Mutations in a minibinder designed against an Alistipes megaguti sigma factor

Target sigma factor (possibly a single domain): MYCPPPGFEEIYAKYKSYFVRIAMSYVWDRMAAEDIVTDSFVVFWTNRHDLDQRNIPTYIYTVIVRKCRNWLRDRVQHQRAHDTLQQTELRILEDS

Starting minibinder: MSEELGFTEEEKEEAAELLLKIRVTMIEQIIKKNPGDPAKIGELSRKVTAEIFETMERIFKAQ

Computed backbone of the complex, before any changes:
């Protein structure tokens, strides 16, 4: 078709701001949050043909949270020992 | 100052509805990926629930 379906555009426009607010709750940096959300939609767009439509918001949320935690890890990489908690959570998700 | 403009009551309810839908979908995937393992389904579902509610608290009435 000549344009994206209206449902797609409505979901993007309606929920993008909520995803930015969710990202901000992790990173406390509006520009970083907006970049993370944009990158997460690109990841979704790249993989959209492999996704069940019911999973789209959940997929984007999961990518956002992962990118937020990676962003925080890069900040904390400055000689802090916070890696243990993050490794535990990632291992649980990976073992699923 | 600029953060005070972000959340109306309608936006808070819409964010909560979104997060609760996400929680349901995550639990469905946990069940699907762990057939016949109710202990693991319970453990992972509790972790997802805790994370979603923590996110709600951060964006809901933290400010």
């Amino acid at each position: 078709m000549y344009c994206p379906p209206p449902g797609f555009e409505e979901i993007y426009a309606k929920y993008k701001s909520y995803f930015v607010r969710i990202a901000m709750s992790y990173v406390w940096d509006r520009m970083a949050a907006e970049d993370i959300v944009t990158d997460s939609f690109v990841v979704f767009w790249t993989n959209r043909h492999d996704l069940d439509q019911r999973n789209i918001p959940t997929y984007i949320y999961t990518v956002i949270v992962r990118k937020c935690r990676n962003w925080l890890r890069d900040r904390v990489q400055h000689q802090r020992a916070h890696d243990t908690l993050q490794q535990t959570e990632l291992r649980i998700l990976e073992d699923s | 100052m600029s953060e005070e403009l972000g959340f109306t009551e309608e936006e808070k309810e819409e964010a909560a509805e979104l997060l609760l839908k996400i929680r349901v979908t995550m639990i469905e995937q946990i069940i699907k990926k762990n057939p016949g393992d109710p202990a693991k389904i319970g453990e992972l579902s509790r972790k997802v629930t805790a994370e979603i509610f923590e996110t709600m608290e951060r964006i809901f009435k933290a400010q």

All structures and mutational effects described here were computed, not measured.

1. The first mutant combined L18->F, Q29->N and I52->V. Binder L18 had rested on target Y15 and F19, Q29 had hydrogen-bonded to target N55, and I52 had touched target Y61. The predicted effect was strongly positive, making this the incumbent, the design on which further mutations were built. All those contacts survived, and F18 also reached target Y18, I22 and P57. Its ring probably filled this aromatic patch more completely, although the three mutations were not separated.

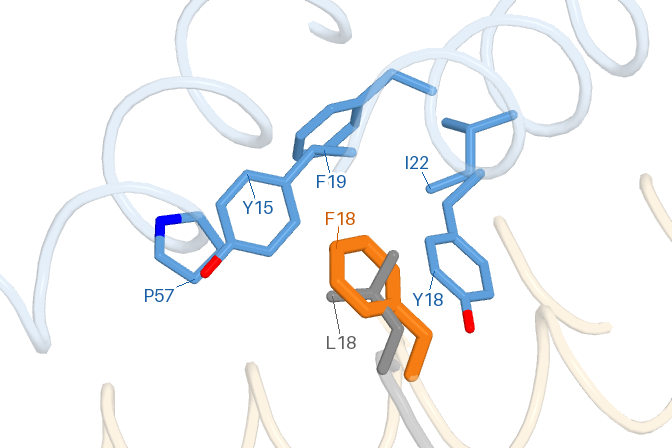
L18->F beside target Y15, Y18, F19, I22 and P57, with the old side chain gray, the new one orange and target residues blue. These views use one predicted model apiece and draw its polar contacts as dashes; a bond that most other predictions lack is treated as absent in the text.

2. Next came L5->I, M26->I and E51->L. Binder L5 had grazed target M24, M26 had lain against target T58 and Y61, and E51 had engaged target Y26, Y61, V65 and R69. The set was predicted to be strongly deleterious. I5 met target R30, but I26 kept only T58 and L51 only Y61. Losing the salt bridge to R69 and methionine's reach may both have mattered.

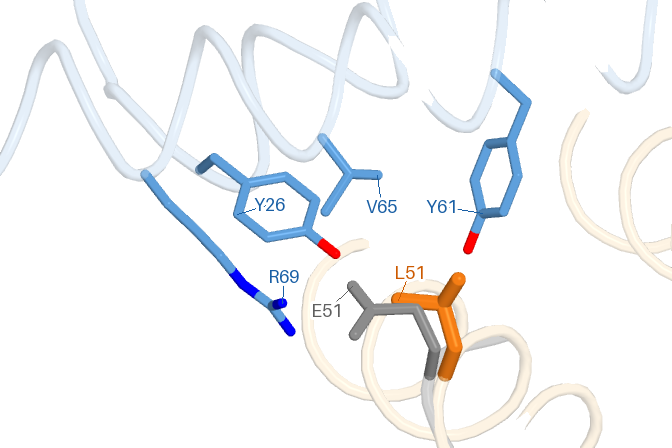
E51->L beside target Y26, Y61, V65 and R69.

3. S2->R, L5->M and F7->L altered the binder's N-terminal loop, where S2 had no stable partner, L5 skimmed target M24, and F7 covered target R21 and M24. The predicted effect was negative. M5 settled against target M24 and S25, whereas L7 retained only R21, suggesting that leucine spanned this surface less well than an aromatic ring.

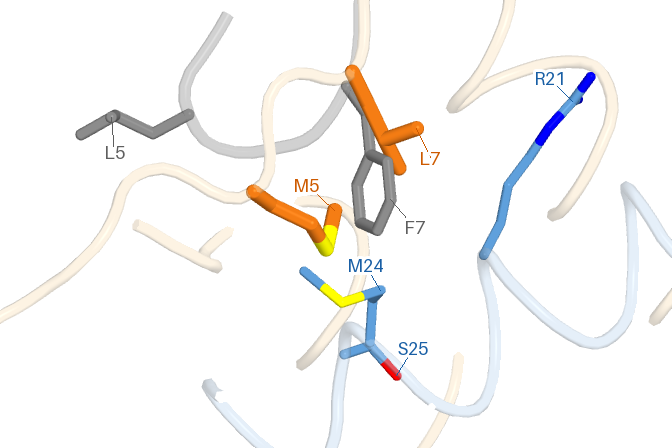
L5->M and F7->L near target R21, M24 and S25, with the old binder superimposed on the new pose.

4. S2->R and L5->M were then paired with R46->K in the second helix. Of the original residues, only L5 had touched the target, lightly at M24. This mutant was predicted to be strongly deleterious. M5 contacted target M24 and W28, while binder E51 lost its hold on target Y61. These changes did not readily explain so large a penalty.

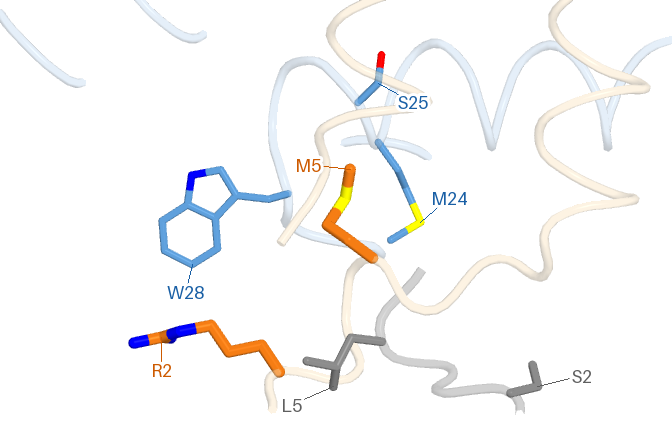
L5->M and S2->R near target M24, S25 and W28.

5. F7->I accompanied E51->D and E54->P. Binder F7 had lain over target R21 and M24, and both glutamates had formed salt bridges with target R69. The predicted effect was strongly negative, and the binder could not be placed reliably. Proline may have distorted the second helix, and aspartate may have been too short.

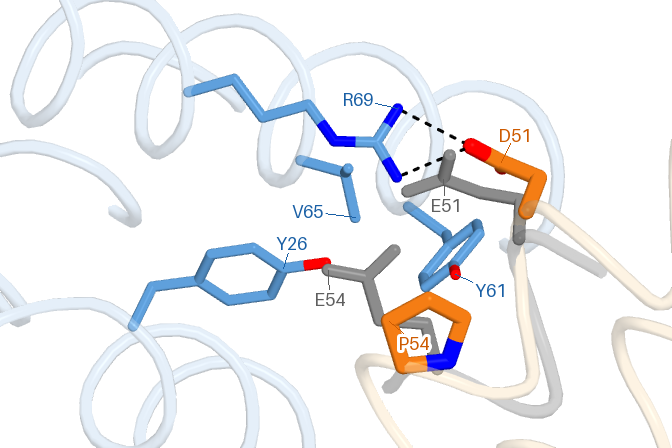
E51->D and E54->P near target Y26, Y61, V65 and R69.

6. S2->R was combined with A15->T, at a first-helix position that had only brushed target Y18 and R21. The pair was predicted to be beneficial and entered the incumbent. T15 hydrogen-bonded to target R21 and touched target I22, and binder N29 gained a hydrogen bond to target R54. Since R2 found no lasting partner, threonine, offering both a hydroxyl and a methyl group, seemed the likelier contributor.

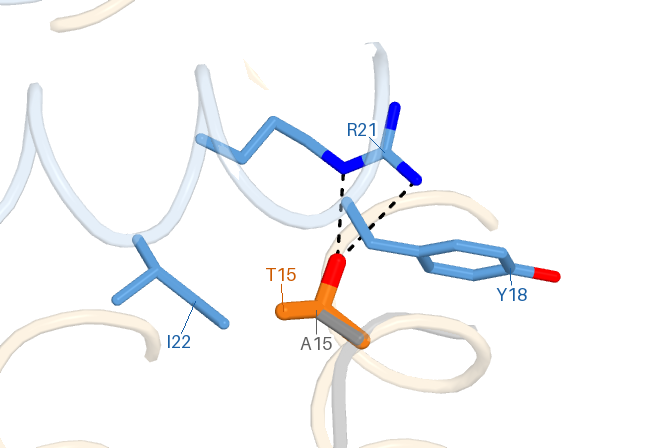
A15->T beside target Y18, R21 and I22.

7. This mutant carried F18->Y, T55->K and I59->L. Binder F18 had occupied the aromatic patch, T55 had touched target I22 and hydrogen-bonded to target Y26 and Y61, and I59 had met target R21 and S25. A strongly negative effect was predicted, with no dependable binding arrangement. Placing a lysine charge among hydrophobic side chains was one plausible cause.

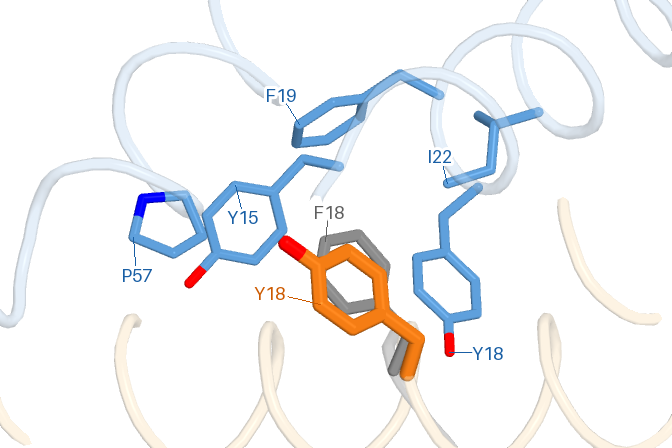
F18->Y beside target Y15, Y18, F19, I22 and P57.

8. F18->M, E54->K and I59->Y replaced the binder's ring in the aromatic patch, a salt-bridge partner of target R69, and a contact with target R21 and S25. Together they were predicted to be strongly deleterious. Y59 preserved its contacts, but M18 reached only target Y18 and F19, and K54 brought positive charge near R69. Reduced packing and repulsion probably compounded each other.

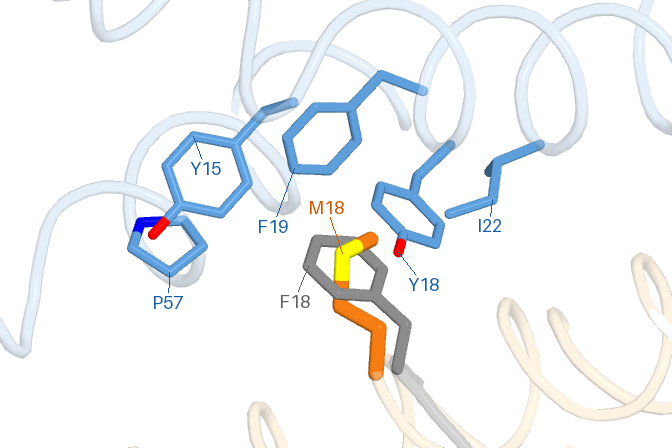
F18->M beside target Y15, Y18, F19, I22 and P57.

9. T15->M and M26->G changed the first helix, where T15 had hydrogen-bonded to target R21 and M26 had covered target T58 and Y61. The predicted effect was negative. M15 touched target Y18, R21 and I22 without that bond, and G26 no longer reached Y61. Glycine probably left a gap and may have loosened the helix.

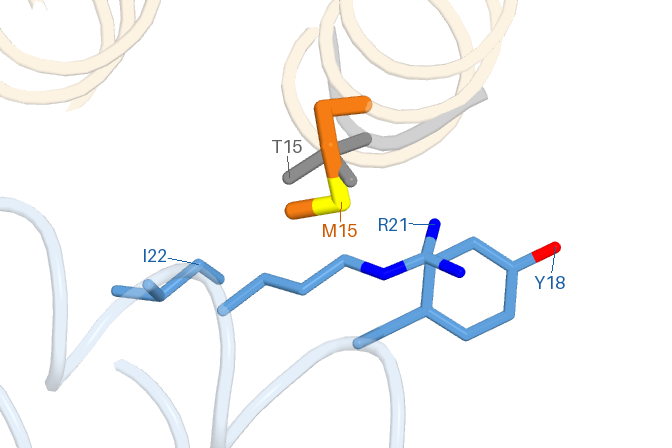
T15->M beside target Y18, R21 and I22.

10. E4->H, E11->Q and F18->E were introduced together. Binder E4 had grazed target W28, E11 had formed a salt bridge with target R21, and F18 had filled the aromatic patch. The combination was predicted to be strongly deleterious. H4 had no stable contact, Q11 lost the ionic pairing, and E18 touched only target Y18. A carboxylate was presumably ill suited to this largely nonpolar site.

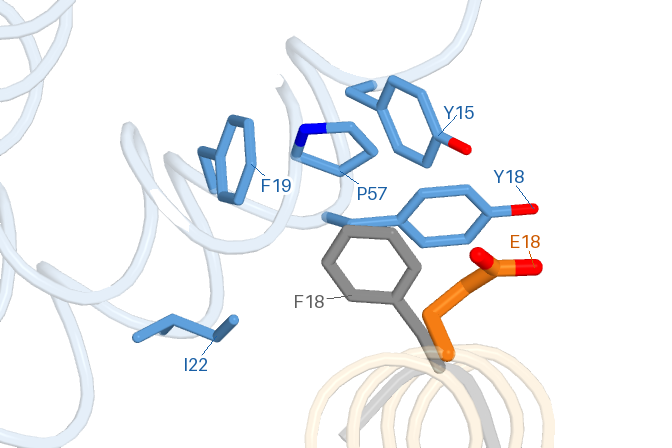
F18->E beside target Y15, Y18, F19, I22 and P57.

11. E51->N, R58->S and I59->V shortened three second-helix side chains, which had contacted target Y61 and V65, S25 and Y26, and R21 and S25, respectively. Their predicted effect was negative. N51 kept only a backbone hydrogen bond to target Y61, S58 lost target Y26, and V59 scarcely reached the surface. The smaller residues apparently left too little packing.

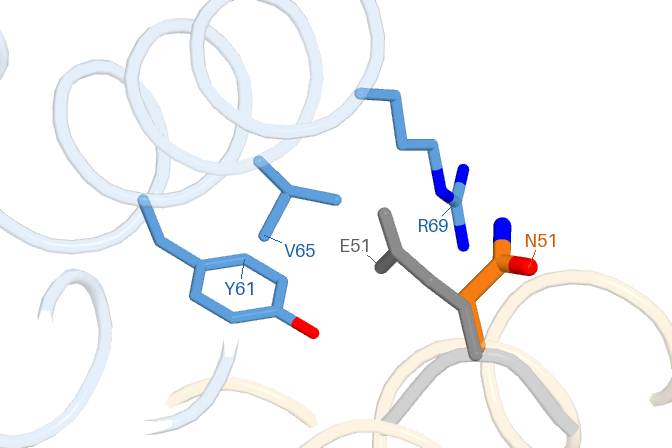
E51->N beside target Y61, V65 and R69.

12. M1->P and E3->D were joined by T55->I. Binder M1 had lacked a stable contact, E3 had touched target W28, and T55 had sat by target I22, hydrogen-bonding to target Y26 and Y61. Predicted to be beneficial, this mutant became the incumbent. I55 nestled against all three of those residues, suggesting that nonpolar bulk outweighed the lost bonds. P1 and D3 made no persistent contacts, though binder E4 now rested on W28, so an indirect contribution remained possible.

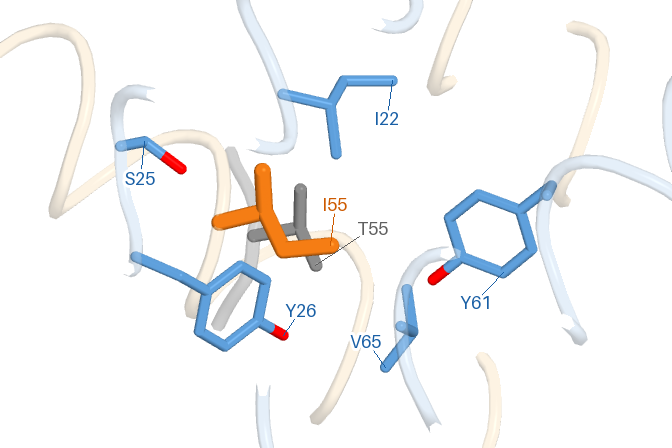
T55->I among target I22, S25, Y26, Y61 and V65.

13. F7->Y, E11->L and E14->Q all lay near target R21. Binder F7 had covered it and target M24, E11 had paired with its charge, and E14 had skimmed it and target Y18. The predicted effect was negative. Q14 leaned on target Y18, but Y7 and L11 hardly touched the target, and binder E51 also shed packing contacts. Weaker engagement of R21 was a likely cause.

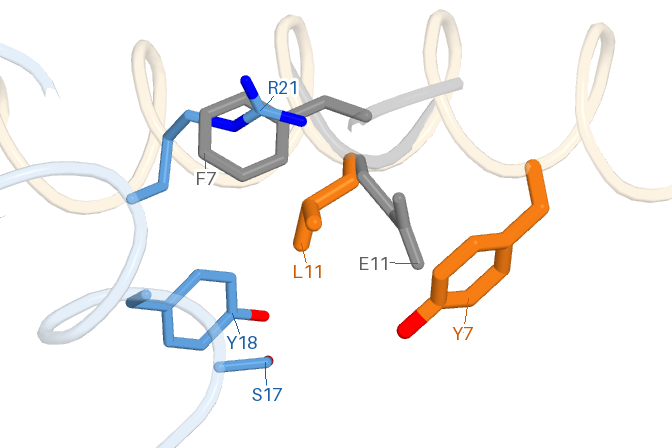
F7->Y and E11->L near target S17, Y18 and R21, with the old binder superimposed on the new pose.

14. The next mutant bore T15->L, T25->V and N29->Q. Binder T15 had hydrogen-bonded to target R21, T25 had touched target T58, and N29 had bonded to target R54 and N55. It was predicted to be strongly deleterious. V25 stayed on T58, and Q29 exchanged R54 for T58. Like methionine earlier, L15 added packing but lacked the hydroxyl for R21. That loss, and the disappearance of binder E54's salt bridge to target R69, may have contributed.

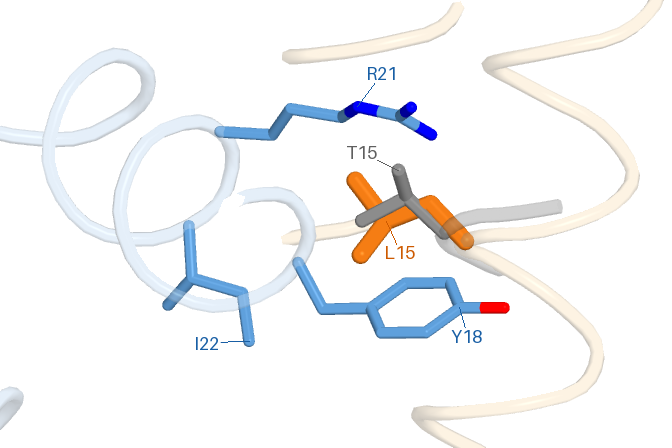
T15->L beside target Y18, R21 and I22.

15. E14->K, F18->D and I22->D placed new charges along the first helix. Binder E14 had been peripheral, F18 had occupied the aromatic patch, and I22 had lain against target P57, T58 and Y61. The predicted effect was strongly negative, and no credible pose emerged. Burying two aspartates there would probably have carried a heavy desolvation cost.

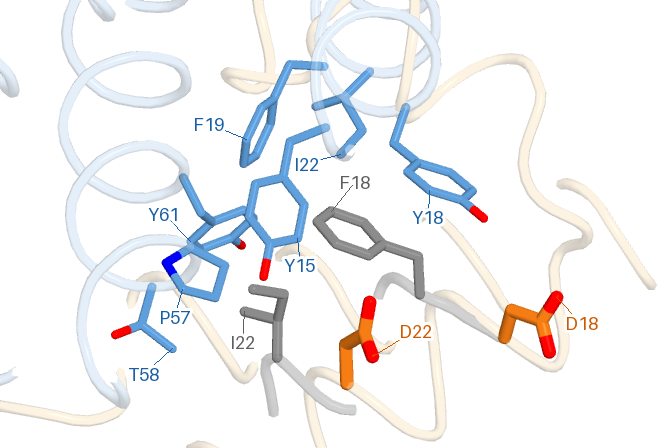
F18->D and I22->D near target Y15, F19, P57 and Y61, with the mutant superimposed on the earlier design's pose.

16. F18->Y was paired with I22->L. Binder F18 had contacted target Y15, Y18, F19 and I22, while binder I22 had met target P57, T58 and Y61. The pair was predicted to be deleterious. L22 kept the same partners, but the new tyrosine lost target I22. Its hydroxyl may have fitted poorly, although leucine's different branching could also have mattered.

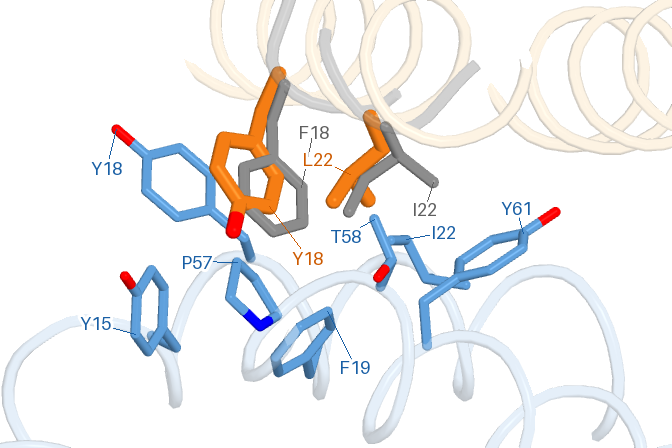
F18->Y and I22->L near target Y15, F19, I22, P57 and Y61.

Mutant 12 was therefore the best design, with a confidently modelled interface and a large predicted gain over the start. It carried M1->P, S2->R, E3->D, A15->T, L18->F, Q29->N, I52->V and T55->I.

Final minibinder: PRDELGFTEEEKEETAEFLLKIRVTMIENIIKKNPGDPAKIGELSRKVTAEVFEIMERIFKAQ

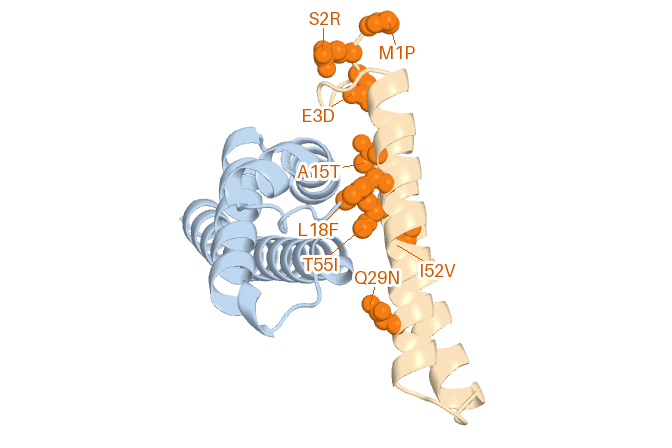
The final complex, with the target pale blue, the binder pale orange and side chains differing from the start as orange spheres.

Although mutations were always tested in groups, the predictions favored a hydrophobic core: phenylalanine at binder position 18 against target Y15, Y18, F19 and I22, with binder L19, I22, M26 and I55 surrounding target Y61. Around that core, they favored an aromatic ring at position 7, an acid at 11 and a small hydroxyl-bearing residue at 15, all facing target R21. Asparagine at 29 suited target R54 and N55, and glutamates at 51 and 54 complemented target R69. The predictions argued against charged or more polar residues in the core, positive charge near R69, shortened contact side chains, and proline or glycine within the helices.